# Designing a minibinder for a probable exodeoxyribonuclease III

The target was a probable exodeoxyribonuclease III protein from Hyphomicrobiales.

Target sequence: MPQTRQAFRRLENLGLTDAVRATTDATRLYSFWDYQAGAWPKNNGIRIDHLLLSPEAADRMTSAAIEKHVRAWEKPSDHVPVIAYFDFAA

Starting minibinder: RRLVRVRSDGARRDADGRWYRNILIVDPDGRPRLLRLPVESEASRVEFRVTAGRARVVAANLSPADLERLMAELARR

The two are predicted to dock like this:
Amino acid sequence: MPQTRQAFRRLENLGLTDAVRATTDATRLYSFWDYQAGAWPKNNGIRIDHLLLSPEAADRMTSAAIEKHVRAWEKPSDHVPVIAYFDFAA
Amino acid sequence: RRLVRVRSDGARRDADGRWYRNILIVDPDGRPRLLRLPVESEASRVEFRVTAGRARVVAANLSPADLERLMAELARR
């Protein structure tokens, strides 16, 4: 289980869930790669785009992802989107 | 459709230098809604909150002080 020990503990105390972290144990999950210093080809990124969920939202989430492929588009932003899917049954 | 999709773009600057994020929400009808959420920095976080059936999207900057304040607010609920 990945942890930033102090910040993660505080989020758990509030009942907040990091959508992406809750779906995967993968390492090197990034949402930002600088345009400079060859960060993108070197995969020197950081994860600074978080979607946080209240308990009721976390209960409804079915999946989440970082849309890394957008960074390879023509003239991309240096951030990529984070997406999550929720089941709100009618 | 019964799925809601929430997509948060990275933080951007507007013409006045203020930070914002584009949040796309697609409700169960398939109808998209775009929200321009003002945020305080490039590292700001987005919170998707459901409480008593109401959904809200909030920018969250989780400094130690902000965490403590948020904890106090949630405890009253």

All structures and binding outcomes here were computed by a structure prediction model, and none was measured experimentally.

## The binder's first and fifth strands

The first mutant carried F48I. Binder Phe48, on strand 5, had made backbone hydrogen bonds with target Leu52 and Ser54 and packed against Leu53, Ala57, Phe86 and Phe88. The substitution was predicted to be tolerated, and the start remained the baseline. Ile48 kept the bonds and touched target Leu51, Leu53 and Phe86, suggesting that an aromatic ring was unnecessary.

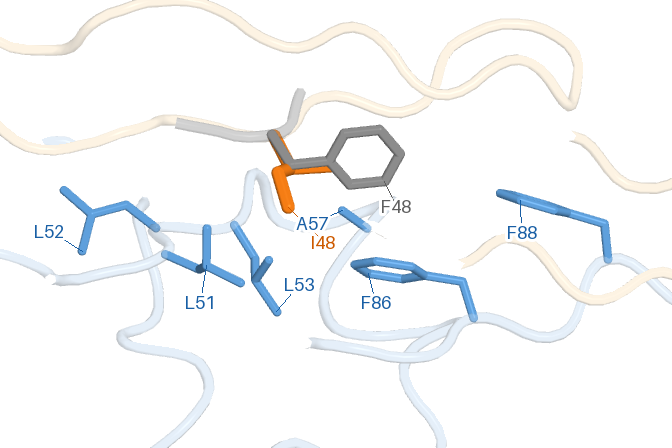
Close-up of F48I near target Leu53, Phe86 and Phe88, with the old side chain gray, the new one orange and target residues blue. The close-ups each come from a single predicted structure, whose polar contacts are dashed; only those that persist from model to model count as bonds in the text.

Next came R2H, R7V and L74I. Binder Arg2 had paired its backbone with target Phe88, Arg7 had formed a salt bridge with target Glu67, and Leu74 had touched target Leu14. This mutant was expected to be a weaker binder and was discarded. The model could not place it reliably. Valine cannot form the salt bridge, but no single cause was isolated.

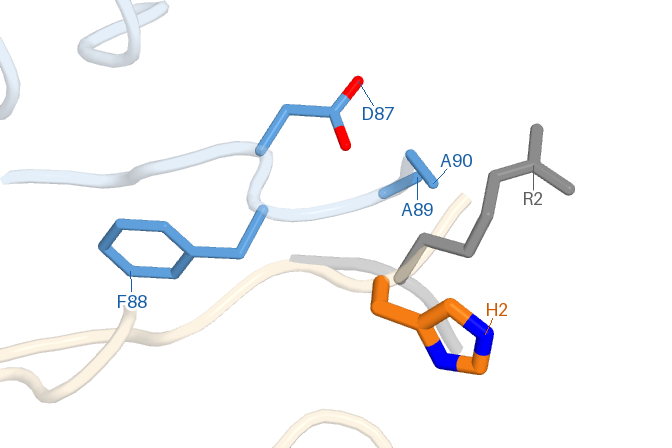
Close-up of R2H beside target Asp87, Phe88, Ala89 and Ala90.

S8A, A52E and L67I altered a serine whose backbone bonded to target Val82, a loop alanine without lasting contacts, and a helix leucine that grazed target Leu11. The set was predicted to be tolerated but was not adopted. Ala8 kept the bond, which needs no side chain, Ile67 rested on target Leu11, and binder Arg1 gained a salt bridge with target Asp87.

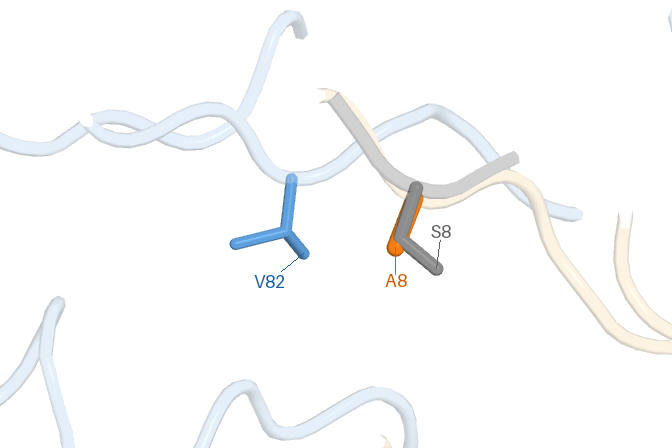
Close-up of S8A beside target Val82.

R45L replaced a strand 5 arginine lying against target His50 and Leu52. The mutant was expected to be a much stronger binder and became the baseline. Leu45 touched the same residues, and binder Gly53 gained a backbone hydrogen bond to target Glu56. Leucine probably suited this largely nonpolar patch because it could pack there without burying a charge.

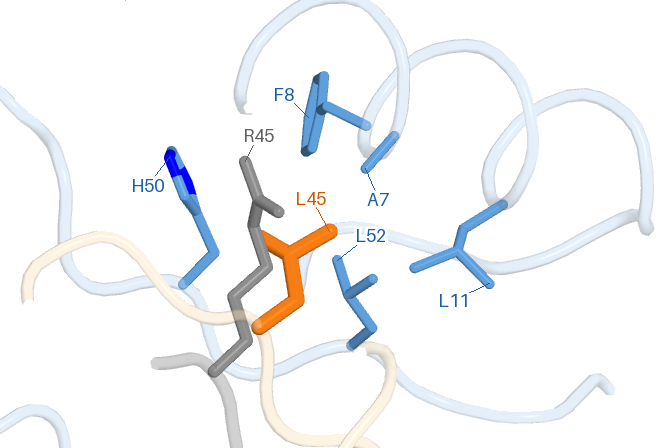
Close-up of R45L among target Phe8, Leu11, His50 and Leu52.

## Strand pairing around target Ile83 and Phe86

R5E, R7K and A43V followed. Binder Arg5 had lain on target Ile83 and Tyr85, Arg7 had bridged to target Glu67, and Ala43 had brushed target Ile48. The combination was predicted to be severely damaging and was dropped. The binder shifted, Val43 met target Thr4, and binder Glu42 left target His79. Lys7 lost the salt bridge despite keeping its charge, perhaps because lysine has less reach.

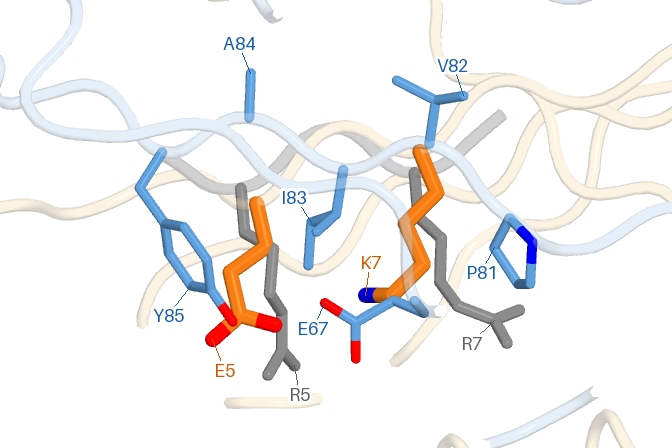
Close-up of R7K and R5E near target Glu67, Pro81, Ile83 and Tyr85.

Another mutant combined R5I, S8N and F48V, changing the binder's contacts with target Ile83 and Tyr85, with Val82, and with the nonpolar patch around Leu53. It was expected to be a far weaker binder and was rejected. No dependable binding arrangement emerged, so the contacts could not explain why.

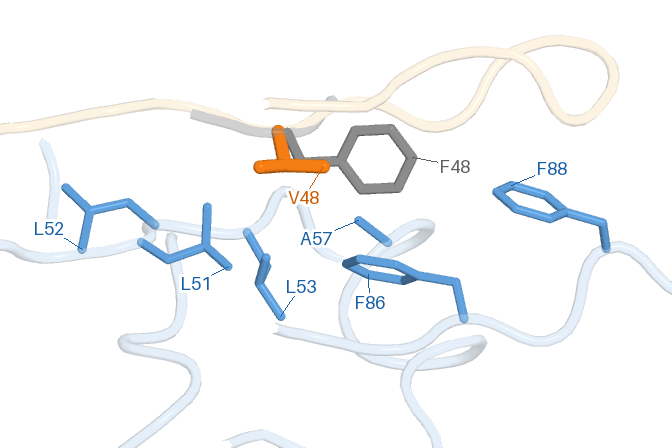
Close-up of F48V near target Leu53, Phe86 and Phe88.

V6T, V46T and R49L affected both strands. Binder Val6 had paired with target Ala84 and touched Phe86, Val46 had paired with target His50 and Leu52, and Arg49 had rested on target Ser54. Heavy damage was predicted, and the baseline stood. The binder docked differently, with none of the new residues in steady contact. Threonine resembles valine in shape, but its hydroxyl may have been costly to bury.

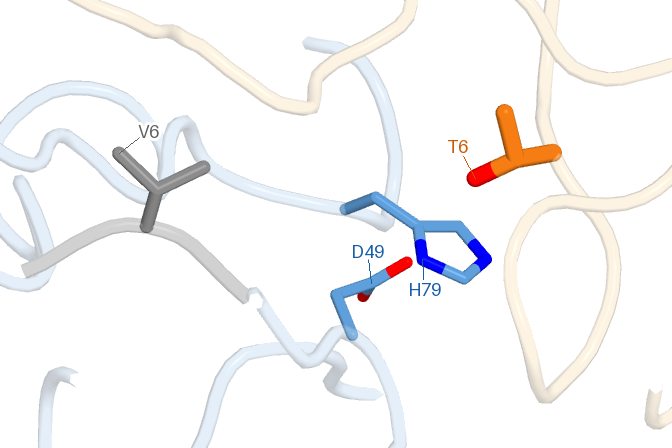
Close-up of V6T with target Asp49 and His79, the baseline overlaid on the mutant's pose.

S8N and F48V were then combined with R49F, at positions facing target Val82, Leu53 and Ser54, respectively. This mutant was expected to bind much more weakly and was set aside. The binder slid, all three positions disengaged, and Arg7 lost target Glu67. Like the preceding mutant, it lacked Arg49, a possible but unproven cause.

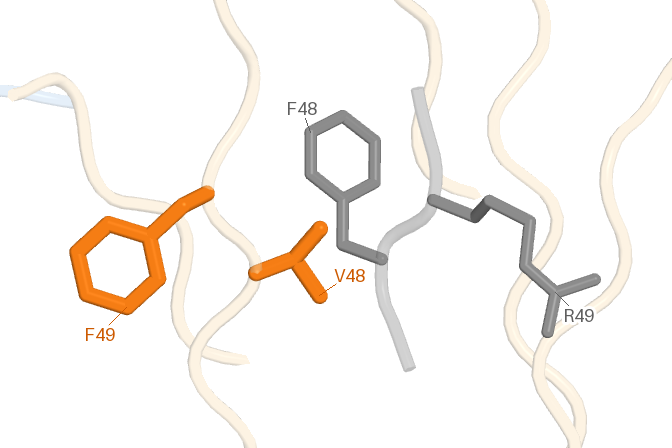
Close-up of F48V and R49F, the baseline overlaid on the mutant's pose.

V4P, E42L and F48L came next. Binder Val4 had paired with target Phe86, Glu42 had hydrogen-bonded to target His79, and Phe48 had covered the patch around target Leu53. The set was predicted to be damaging and was not kept. The binder settled in another orientation, without these contacts. Proline lacks a backbone NH and disrupts strands, making V4P a plausible contributor.

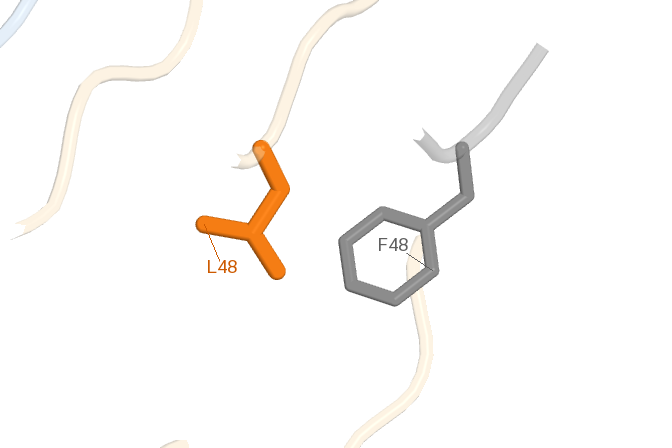
Close-up of F48L, the baseline overlaid on the mutant's pose.

R5I was then tried alone, replacing the arginine over target Ile83 and Tyr85. It was predicted to be severely damaging and was discarded. The model found no trustworthy placement. R5I could therefore account for the earlier result with S8N and F48V, although the contacts did not explain its effect.

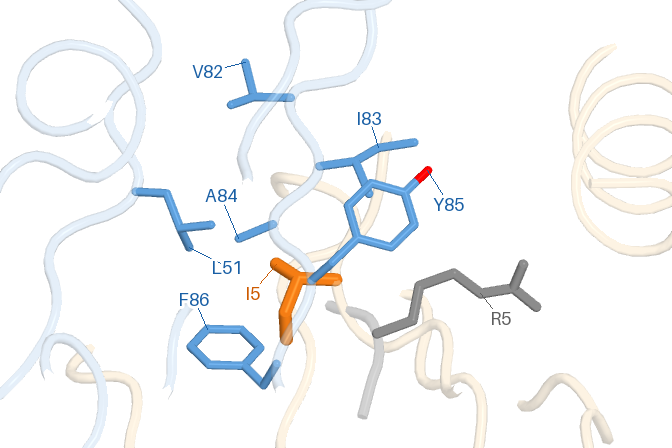
Close-up of R5I near target Ile83, Ala84 and Tyr85.

## The strand ends, near target Pro81 and Phe88

L3R, S8N and D9Y all lay on strand 1. Binder Leu3 had touched target Asp87, Ser8 had paired with target Val82, and Asp9 had skimmed target Pro81. The trio was predicted to be advantageous and became the baseline. Asn8 added a hydrogen bond to the backbone of target His50, Tyr9 packed on target Pro81, and Arg3 made only glancing contact. Binder Val6 also reached target Leu51. The new bond and ring packing may have outweighed losses elsewhere, including binder Gly53's bond to target Glu56.

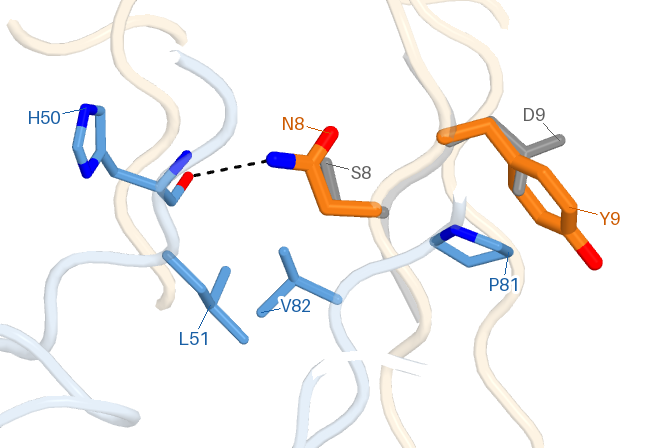
Close-up of S8N and D9Y near target His50, Leu51, Pro81 and Val82.

V50I enlarged a residue that bonded through its backbone to target Ser54 and touched Glu56, Ala57 and Phe88. It was predicted to be tolerated, leaving the baseline unchanged. Ile50 kept the same partners, so the extra carbon apparently fitted without adding much.

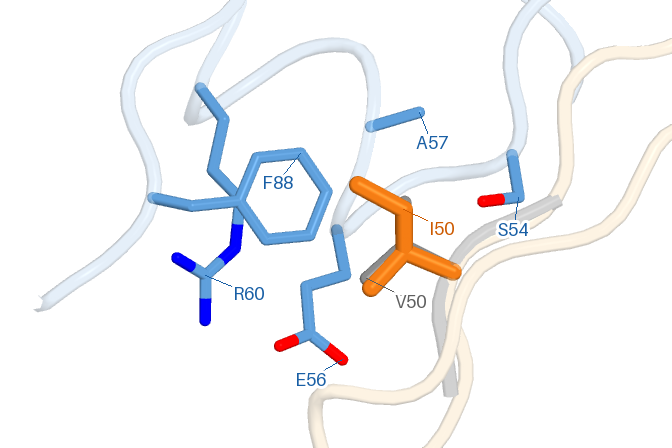
Close-up of V50I near target Ser54, Glu56, Ala57 and Phe88.

V6E, V50S and E73L replaced a valine against target Leu51 and Phe86, a valine against target Ala57 and Phe88, and a helix glutamate against target Ala7. A far weaker binder was expected, and the mutant was dropped. Its position on the target was uncertain. Putting charged or polar groups at two nonpolar contacts was a likely cause.

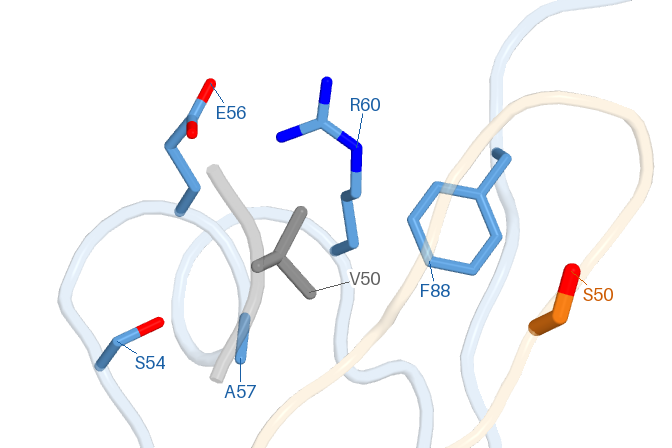
Close-up of V50S near target Glu56, Ala57 and Phe88, the mutant overlaid on the baseline's pose.

F48V, V50I and A55L changed three residues near target Phe88, which Phe48 and Val50 had packed against and Ala55 had only brushed. This mutant was expected to be a stronger binder and became the baseline. Val48 kept its backbone bonds but left target Phe88, Ile50 reached target Arg60 and Phe86, and Leu55 covered both phenylalanines. The larger neighbors probably filled space vacated by the ring, so a substitution's value could depend on its surroundings.

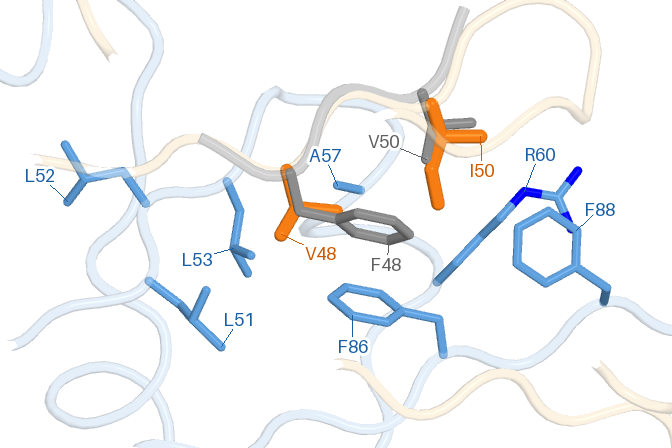
Close-up of F48V and V50I near target Leu53, Arg60, Phe86 and Phe88.

## The binder's helix and neighboring strands

V6W, M71I and A75D followed. Binder Val6 had packed on target Leu51 and Phe86, Met71 had touched target His50, and Ala75 had no regular partner. The set was predicted to be very damaging and was rejected. The binder moved to a different arrangement, with none of these positions engaged. Tryptophan may have been too bulky for the space valine occupied.

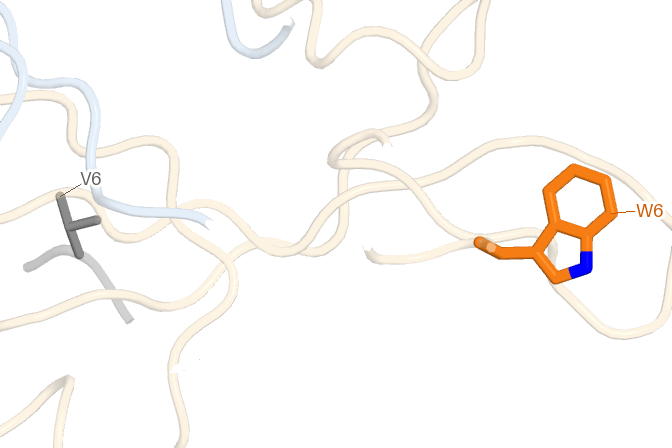
Close-up of V6W, the baseline overlaid on the mutant's pose.

R5V, L70A and L74Q replaced the arginine on target Tyr85 and two helix leucines on target Leu11. They were predicted to be tolerated but were not carried forward. Val5 touched target Ile83 and Tyr85, while Ala70 and Gln74 disengaged, suggesting that those helix contacts were dispensable. The contacts did not explain why valine fared so differently from isoleucine, though the baseline had changed.

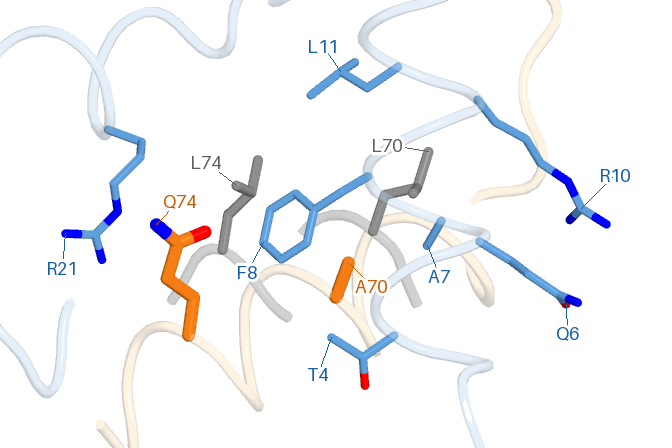
Close-up of L74Q and L70A near target Ala7, Phe8 and Leu11.

R2A, V46I and E47A altered residues paired with target Phe88, paired with target Leu52, and resting on target Leu16, respectively. Binding was expected to be about unchanged, and the baseline stayed. The binder shifted, Ala2 disengaged, and Ala47 only grazed target Leu52. Ile46 kept its pairing and gained target Leu51, and binder Pro28 reached target Phe88, perhaps offsetting the losses.

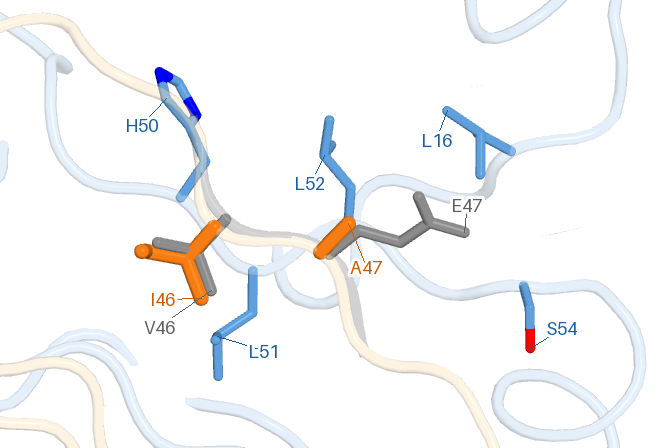
Close-up of V46I and E47A near target Leu16, Leu51 and Leu52.

R5M, E47I and L55I changed residues touching target Tyr85, target Leu16, and target Phe86 and Phe88, respectively. The combination was predicted to be advantageous and was adopted. Met5 added target Ile83, and both isoleucines kept their predecessors' partners. Binder Ala60 and Leu62 reached target Leu11, and Asp66 reached target Phe8, although Ile50 lost target Ser54 and Phe86. Removing charges from nonpolar contacts may have helped, but no substitution was tested alone.

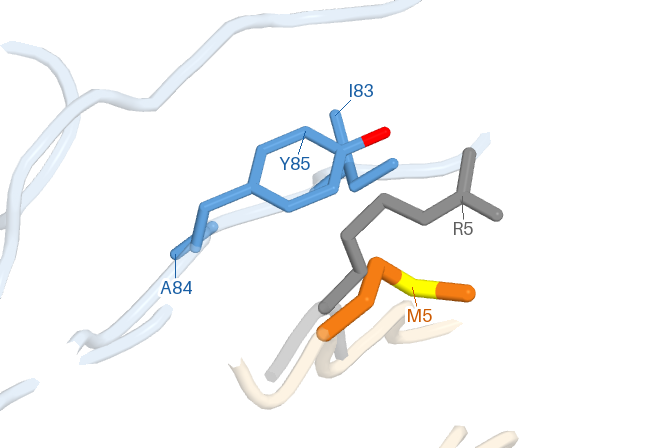
Close-up of R5M near target Ile83, Ala84 and Tyr85.

## What the target wants from a binder

That mutant was the best overall, expected to be a much stronger binder than the start. It carried L3R, R5M, S8N, D9Y, R45L, E47I, F48V, V50I and A55I.

Final sequence: RRRVMVRNYGARRDADGRWYRNILIVDPDGRPRLLRLPVESEASLVIVRITAGRIRVVAANLSPADLERLMAELARR

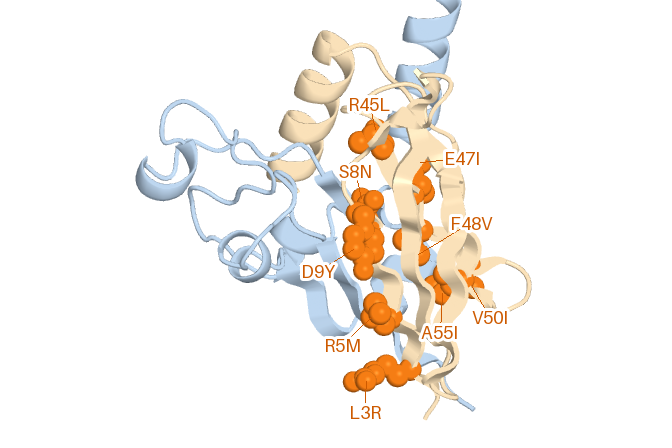
The final complex, with the target pale blue, the binder pale orange and side chains that differ from the start as orange spheres.

The predictions favored two paired strands: binder positions 2, 4, 6 and 8 along target Phe88, Phe86, Ala84 and Val82, and positions 46 and 48 along target Leu52 and Ser54. Around them they favored moderately sized nonpolar side chains: valine at 4 and 6, valine or isoleucine at 46, and aliphatic residues at 48, 50 and 55 over target Leu53, Phe86 and Phe88. Leucine at 45 gave the clearest single gain.

Met5, Asn8, Tyr9 and Ile47 were favored only within combinations. The best model also retained binder Arg7 with target Glu67, Arg21 with target Asp49, and Glu42 with target His79.

The predictions argued against isoleucine at 5. Less directly, since these came in groups, they disfavored proline at 4, polar or bulky residues at 6, hydroxyl groups at 46 and 50, and replacing Arg7 or Arg49.